# Mutating a nanobody against acylphosphatase

Target, acylphosphatase from Bacillaceae: MRKHLTISGRVQGVGFRNSAQMRAKEMNLYGWVQNNDDGTVELEVEGKEERLNTFIQQLDEGLNKFINVEHMEIETMEDYGYDSFQTR

Starting binder, a nanobody (VHH): QVQLQESGGGLVQAGGSLRLSCTTSGFTSSIFTVSWFRQAPGEEREFVGAIIWNRGILDYADSVKGRFTISRDNAKNTFYLQMNSLKTEDTAVYYCAADASGSFNMTSEEKYDYWGQGTQVTVSS

Structure prediction before any mutation:
């Protein structure tokens, strides 16, 4: 299962991408994370459904005390075949 | 007891629009997940989209993203599925479902304890 996320809130300049990459690697999830010019964070994450749901719940809770997630728009799709998790 | 009722199904031409309603009652929590699933004849039930109430979290199947929108009317305890740019492939019975825990297991039909009876949507060419 793969999910594409667009995340709004206090999510840029607060260590979101680094924290997301570290957590994804710990959970054996693959994909990428990037900042968008509009202040949102965009990511794709691929792996086992229960791990994906746990990871997304952790993103919503904030991976560190400086992160504040206000909104998530998610698209659920089939696997692409990622083999790493990269910050872009 | 939690009850769900779909309405708004019908016959519509391809490229047209239709709005489904899911009226909810009997919830005791302010946090819950409402989702839409659909089933075409001879196929398994598939995820369409979901909203986690009060968290601003929306999830859509890639086949409907950008065409379908889930929304709510707090005053009427009603969730909507606005379907635009309909295709013949969208023909199915549409179900609303709810999980009273507000679970992030949005796409897994087995996690939903409450289901409506379904409403037929038929998209003609």
């Amino acid at each position: 299962m793969r999910k594409h996320l667009t995340i709004s809130g206090r999510v840029q300049g607060v260590g979101f991408r680094n924290s997301a990459q570290m957590r994804a690697k710990e959970m054996n999830l693959y994909g990428w994370v990037q900042n968008n010019d509009d202040g949102t964070v965009e990511l794709e994450v691929e792996g086992k459904e229960e791990r994906l749901n746990t990871f997304i719940q952790q993103l919503d809770e904030g991976l560190n005390k400086f992160i504040n997630v206000e909104h998530m728009e998610i698209e659920t799709m089939e696997d692409y075949g990622y083999d790493s998790f990269q910050t872009r | 007891q939690v009850q769900l009722q779909e309405s708004g199904g019908g016959l519509v031409q391809a490229g047209g629009s239709l709005r489904l309603s899911c009226t909810t009652s009997g919830f005791t929590s302010s946090i819950f997940t409402v989702s839409w699933f659909r089933q075409a004849p001879g196929e398994e039930r598939e995820f369409v989209g979901a909203i986690i109430w009060n968290r601003g979290i929306l999830d859509y199947a890639d086949s409907v993203k950008g065409r379908f929108t889930i929304s709510r009317d707090n005053a009427k305890n009603t969730f909507y599925l606005q379907m635009n740019s309909l295709k013949t492939e969208d023909t199915a019975v549409y179900y609303c479902a709810a999980d009273a825990s507000g679970s992030f297991n949005m796409t897994s039909e087995e996690k939903y304890d409450y289901w409506g009876q379904g409403t037929q949507v038929t998209v003609s060419s």

All structures and binding effects described here were predicted by computation, not measured.

## Variant 1: D59→R

All told, the binder carrying D59→R was predicted to bind far more weakly than the starting design, which served as the first baseline. In that design, D59 of the binder's CDR2 formed a salt bridge with target K3, rested against target I74, and hydrogen-bonded to both the side chain and the backbone of target T76.

With arginine, no reliable binding pose emerged, so the new contacts could not be read. A likely cause was the charge reversal, which would put a long, positive side chain beside the target's lysine. The baseline kept D59.

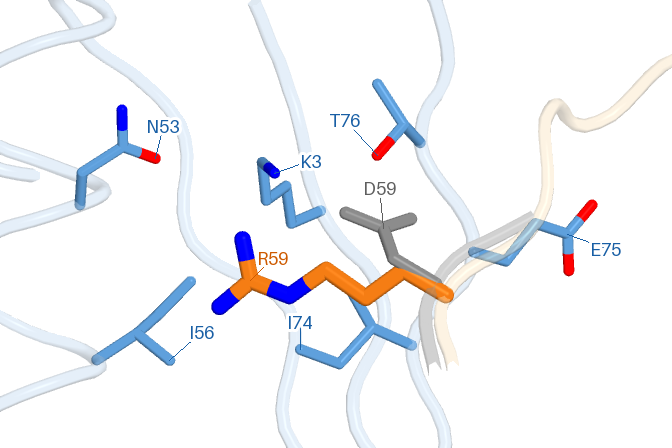
Binder D59→R laid onto the baseline pose near target K3, I74 and T76, with the old side chain gray, the new one orange and target residues blue. In every panel, a dashed line is a polar contact in that particular model; the text follows the consensus of the predictions, so the two can differ.

## Variant 2: D59→N

For D59→N, the predicted call was greatly reduced binding. Asparagine has nearly the shape of aspartate but no charge. It still lay against target I74 and hydrogen-bonded to target T76, but it lost the salt bridge to target K3 and the bond to the T76 backbone. In CDR3, the hydrogen bonds from binder N105 to target N53 and from binder S108 to target E49 also disappeared.

So large a cost for so similar a shape suggested that the negative charge itself mattered. The mutation was not carried forward.

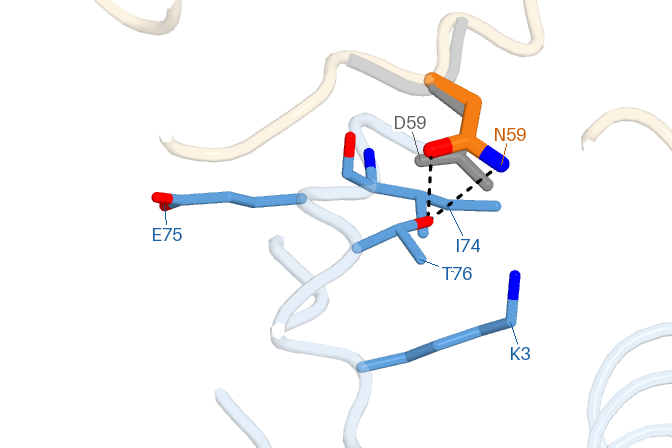
Binder D59→N beside target K3, I74, E75 and T76.

## Variant 3: L58→I

The computed verdict on L58→I was essentially unchanged binding. Binder L58, in CDR2, made backbone-to-backbone hydrogen bonds with target M72 and I74, in the manner of neighbouring β-strands, and isoleucine made the same bonds. Such pairing uses main-chain atoms, which probably explained why a similar hydrophobic side chain was tolerated. The baseline retained leucine.

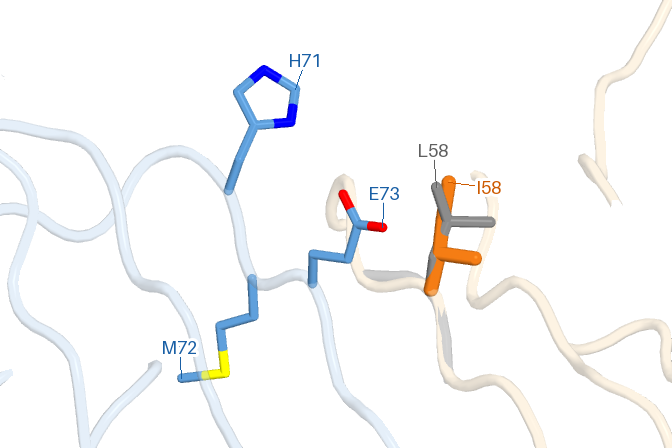
Binder L58→I alongside target H71, M72 and E73.

## Variant 4: F104→R

The F104→R substitution sharply reduced predicted affinity for the target. Binder F104, in CDR3, had laid its ring against I56, Q57 and D60 on a target helix. The arginine variant could not be placed on the target with any certainty.

A positive charge near target D60 might have looked attractive, but it came at the price of a rigid, nonpolar ring. Losing that packing surface plausibly outweighed any electrostatic gain. The starting design remained the baseline.

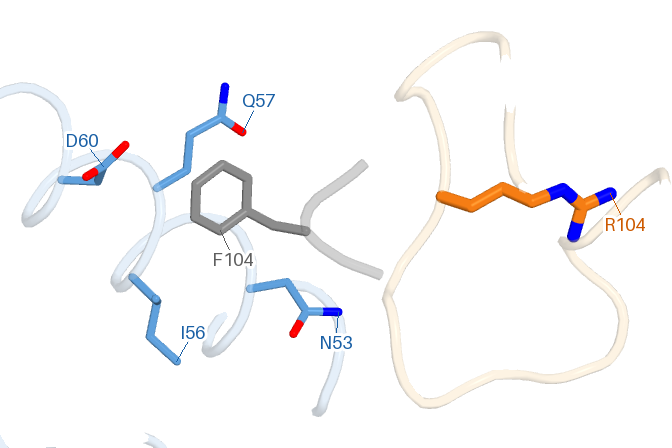
Binder F104→R laid onto the baseline pose, with target N53, I56, Q57 and D60.

## Variant 5: I57→D

Overall, the I57→D variant was expected to bind much more weakly. Binder I57, in CDR2, had nestled against target D60 on the helix and target M72 on the strand. With aspartate, the prediction settled on no dependable complex.

Chemistry offered two possible reasons: a carboxylate is a poor partner for a nonpolar methionine, and it would repel target D60. The baseline did not change.

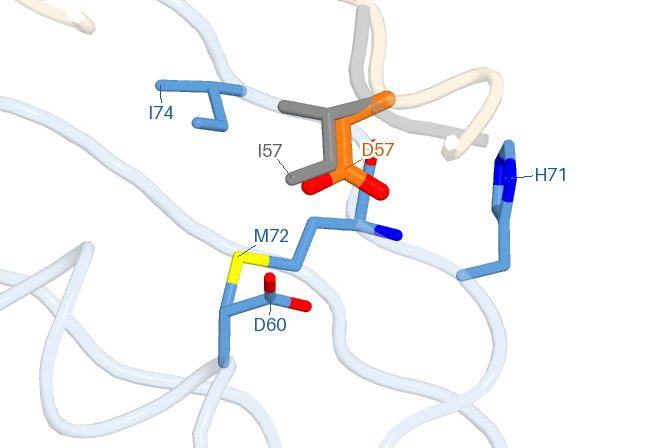
Binder I57→D laid onto the baseline pose, with target D60, H71, M72 and I74.

## Variant 6: G56→S

For G56→S, the prediction was enhanced binding. Binder G56, in CDR2, had used its backbone to hydrogen-bond with target H71 and with the backbone of target M72. Serine preserved those bonds, while its side chain packed against H71 and formed a hydrogen bond of its own to it. Elsewhere, binder S108 gained a backbone hydrogen bond to target E49, and binder N105 lost its bond to target N53.

The gain probably came from engaging the histidine without disturbing the strand pairing. This variant became the baseline.

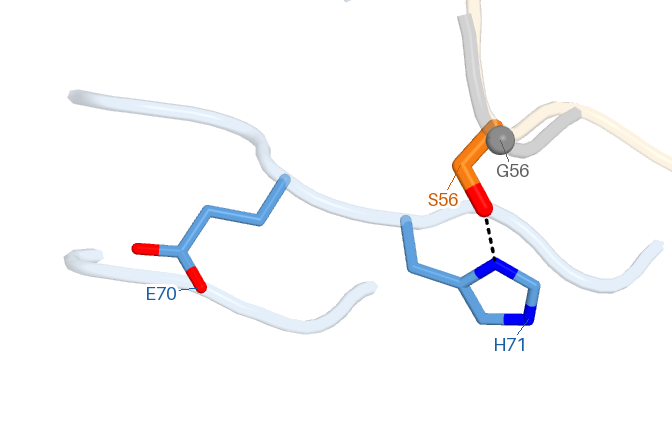
Binder G56→S next to target E70 and H71.

## Variant 7: S56→T

The predicted verdict on S56→T was reduced binding relative to the new baseline. Threonine kept the backbone bonds to target H71 and M72 and still leaned on H71, but the side-chain hydrogen bond to that histidine was gone. So was the backbone bond from binder S108 to target E49.

Both residues carry a hydroxyl, so the difference was probably geometric. Threonine's extra methyl group may have turned the hydroxyl away from its partner. Serine stayed.

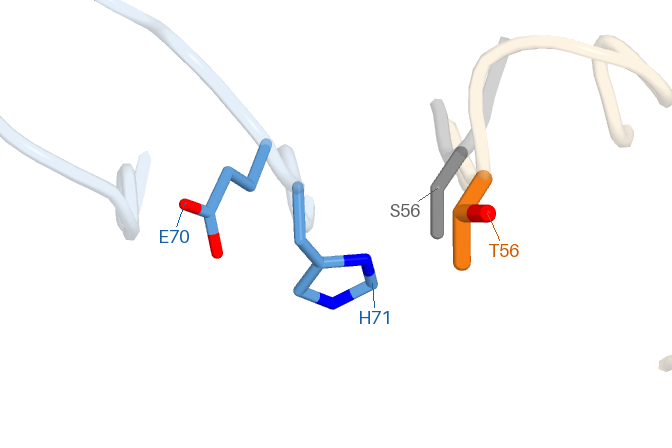
Binder S56→T next to target E70 and H71.

## Variant 8: I57→N

The I57→N substitution greatly lowered modelled affinity. Where the binder's isoleucine had fitted against target D60 and M72, asparagine gave no trustworthy arrangement to inspect.

Because asparagine is neutral, charge repulsion could not account for both this result and that of I57→D. The simpler inference was that both mutations removed a hydrophobic side chain on which the interface depended. The baseline kept I57.

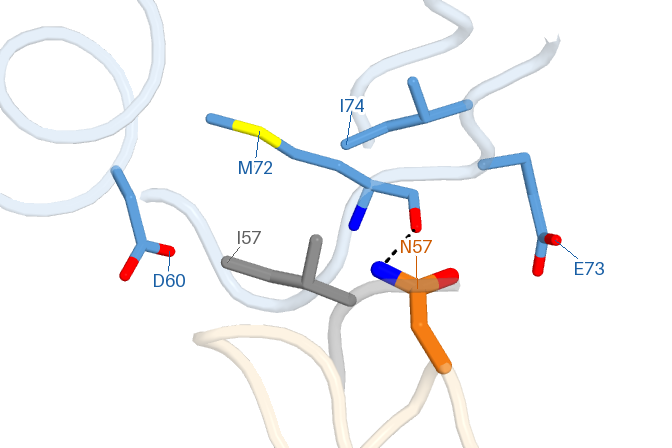
Binder I57→N with target D60, M72, E73 and I74.

## Variant 9: F104→Y

All told, the F104→Y variant was predicted to bind the target more strongly. Tyrosine maintained the ring's contact with target Q57 and D60 and added a hydrogen bond to D60. The contact with target I56 was not seen in this model, nor was the packing of binder T107 against target T76.

Tyrosine apparently suited this partly polar helix face because it offered the carboxylate a hydrogen-bond donor while remaining aromatic. The baseline now carried G56→S + F104→Y.

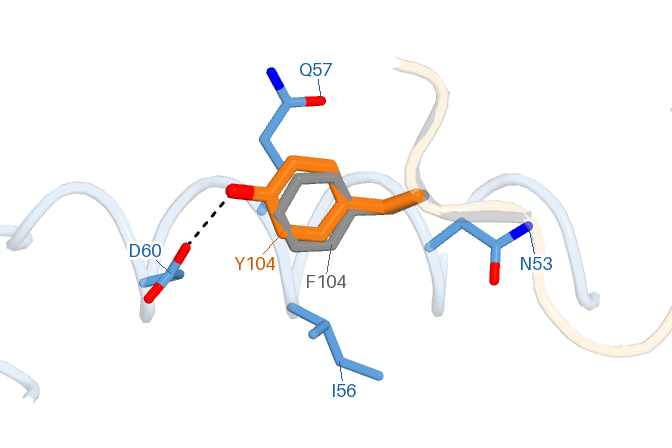
Binder F104→Y beside target N53, I56, Q57 and D60.

## Variant 10: L58→I

On the updated baseline, the predicted call for L58→I was no real effect on binding. The backbone bonds to target M72 and I74 again survived. Binder T107 regained its contact with target T76, and binder D62 no longer sat close to the like charge of target E75.

Those shifts looked favorable, yet they brought no clear benefit, a reminder that a tidier set of contacts need not make a better design. Leucine was retained.

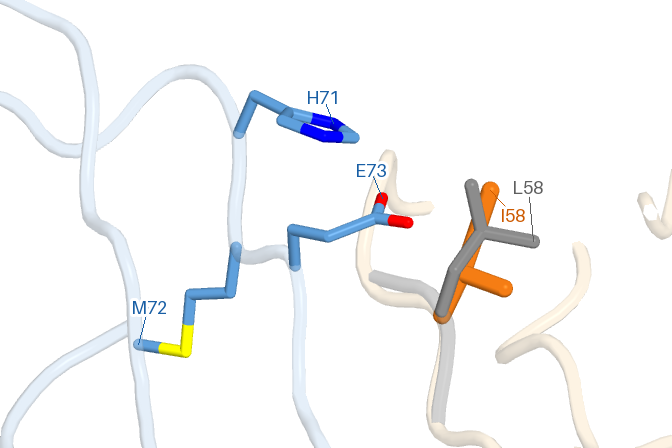
Binder L58→I with target H71, M72 and E73.

## Variant 11: I57→Y

The modelled verdict on I57→Y was severely reduced binding. Isoleucine had been in contact with target D60 and M72, whereas the tyrosine variant's position on the target was too uncertain to interpret.

Tyrosine has plenty of nonpolar surface, so its bulk, flat shape or hydroxyl was the more likely problem. Together with the aspartate and asparagine variants, this suggested a site suited to a compact aliphatic residue. The mutation was dropped.

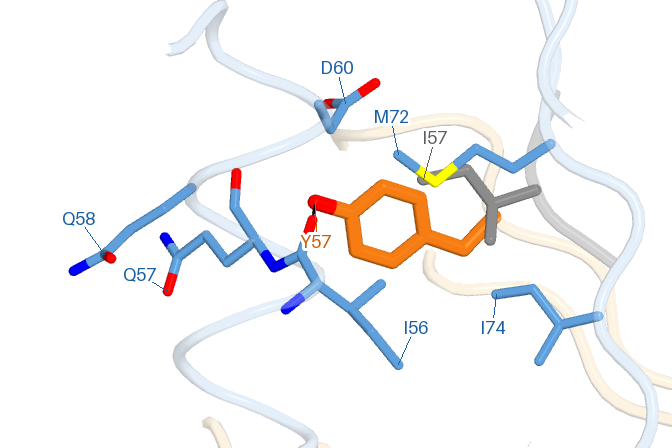
Binder I57→Y with target I56, Q57, D60, M72 and I74.

## Variant 12: D59→R

The D59→R substitution, now made on the G56→S + F104→Y baseline, cut predicted affinity drastically. Aspartate had provided the salt bridge to target K3 and contacts with target I74 and T76, and arginine once more left no credible pose. The gains at other positions apparently could not offset a reversed charge here, and the baseline stood.

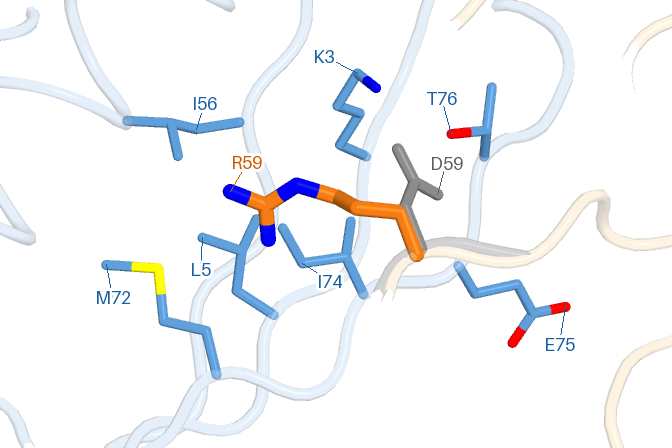
Binder D59→R laid onto the baseline pose, near target K3, M72, I74 and T76.

## Variant 13: W53→P

Overall, the W53→P variant was computed to bind more strongly. Neither tryptophan nor proline at this binder CDR2 position made any lasting contact with the target. Elsewhere, binder N105 came to rest against target N53, and binder T107 gained packing with target T76 while losing it with target M1. Binder D59 lost its hydrogen bond to the target T76 backbone, and binder S108 lost its backbone bond to target E49.

These mixed changes did not explain the result. Proline restricts the backbone and might have steadied the loop, but that remained conjecture. The baseline became W53→P + G56→S + F104→Y.

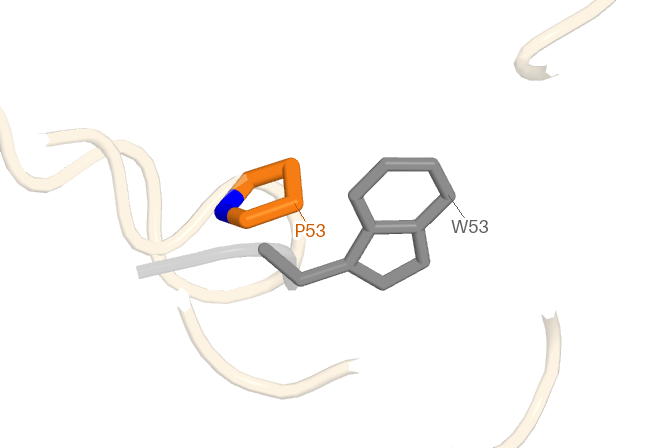
Binder W53→P, with no target residue near enough to be drawn.

## Variant 14: Y104→R

For Y104→R, the prediction was reduced binding. In this baseline, binder Y104 lay against target I56, Q57 and D60 and hydrogen-bonded to D60. Arginine formed a salt bridge with D60 but packed only against Q57. Binder S108 recovered its backbone bond to target E49, while binder N105 lost its packing with target N53.

The salt bridge seemingly could not repay the loss of the ring. The penalty was milder than for F104→R, perhaps because the rest of this binder held the pose better. Tyrosine stayed.

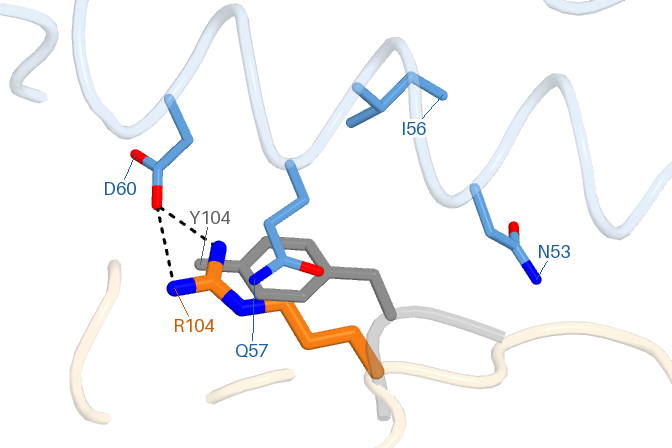
Binder Y104→R beside target N53, I56, Q57 and D60.

## Variant 15: N105→S

The predicted verdict on N105→S was about the same binding. Binder N105, in CDR3, had rested against target N53, and serine hydrogen-bonded to that residue instead. The neighbouring binder Y104 lost its contact with target I56. Either these changes cancelled or none contributed much. The baseline kept asparagine.

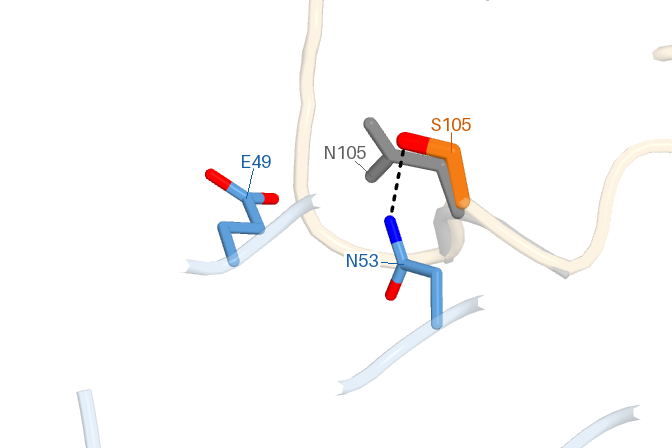
Binder N105→S near target E49 and N53.

## Variant 16: N105→G

The N105→G substitution was roughly neutral with respect to predicted affinity. Glycine only grazed target N53, where asparagine had packed against it. Since the whole side chain could go at no clear cost, that contact probably added little. The baseline was left as it was.

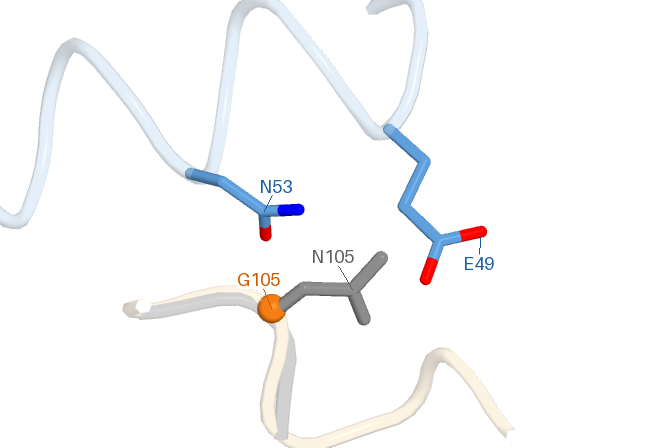
Binder N105→G near target E49 and N53.

## The final design

The best design overall carried W53→P + G56→S + F104→Y. It was predicted to bind far better than the starting design, and its interface was modelled with confidence.

Final binder sequence: QVQLQESGGGLVQAGGSLRLSCTTSGFTSSIFTVSWFRQAPGEEREFVGAIIPNRSILDYADSVKGRFTISRDNAKNTFYLQMNSLKTEDTAVYYCAADASGSYNMTSEEKYDYWGQGTQVTVSS

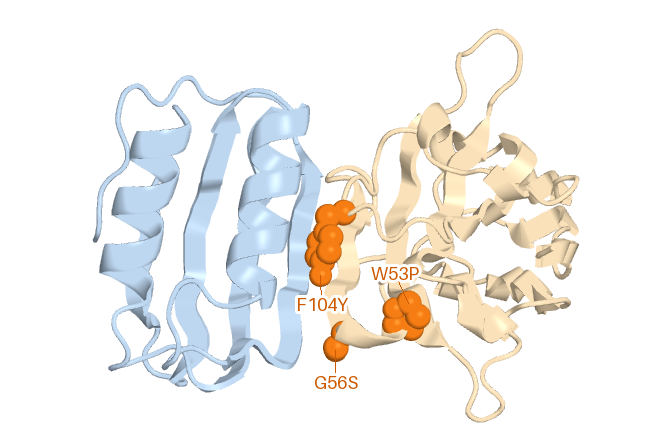
The whole final complex, with the target pale blue, the binder pale orange and the side chains from W53→P + G56→S + F104→Y as orange spheres.

## What this target wants from a binder

The predictions favored a binder that paired its backbone with a target strand and covered the adjacent helix with side chains. Binder S56, L58, Y60 and D62 supplied the main-chain hydrogen bonds to target M72, I74 and T76. Around them, binder R55 and K65 formed salt bridges with target D60 and E73, respectively, and binder T107 and S108 hydrogen-bonded to target E49. Those surrounding positions were never mutated, so their individual worth remained unknown.

Three binder side chains appeared to carry the interface. Position 57 favored a compact hydrophobic isoleucine against target D60 and M72. Position 59 favored a negatively charged aspartate facing target K3. Position 104 favored an aromatic ring on the helix, with tyrosine, which could hydrogen-bond to target D60, the best of those tried.

The predictions also preferred a small, hydrogen-bonding serine at binder position 56, beside target H71, and proline over tryptophan at binder position 53, despite its lack of steady target contact. Binder position 58 accepted leucine or isoleucine, and position 105 accepted asparagine, serine or glycine.

The binder changes they disfavored were neutralizing or reversing the charge at 59, placing a polar or bulky aromatic residue at 57, trading the ring at 104 for arginine, and replacing serine with β-branched threonine at 56.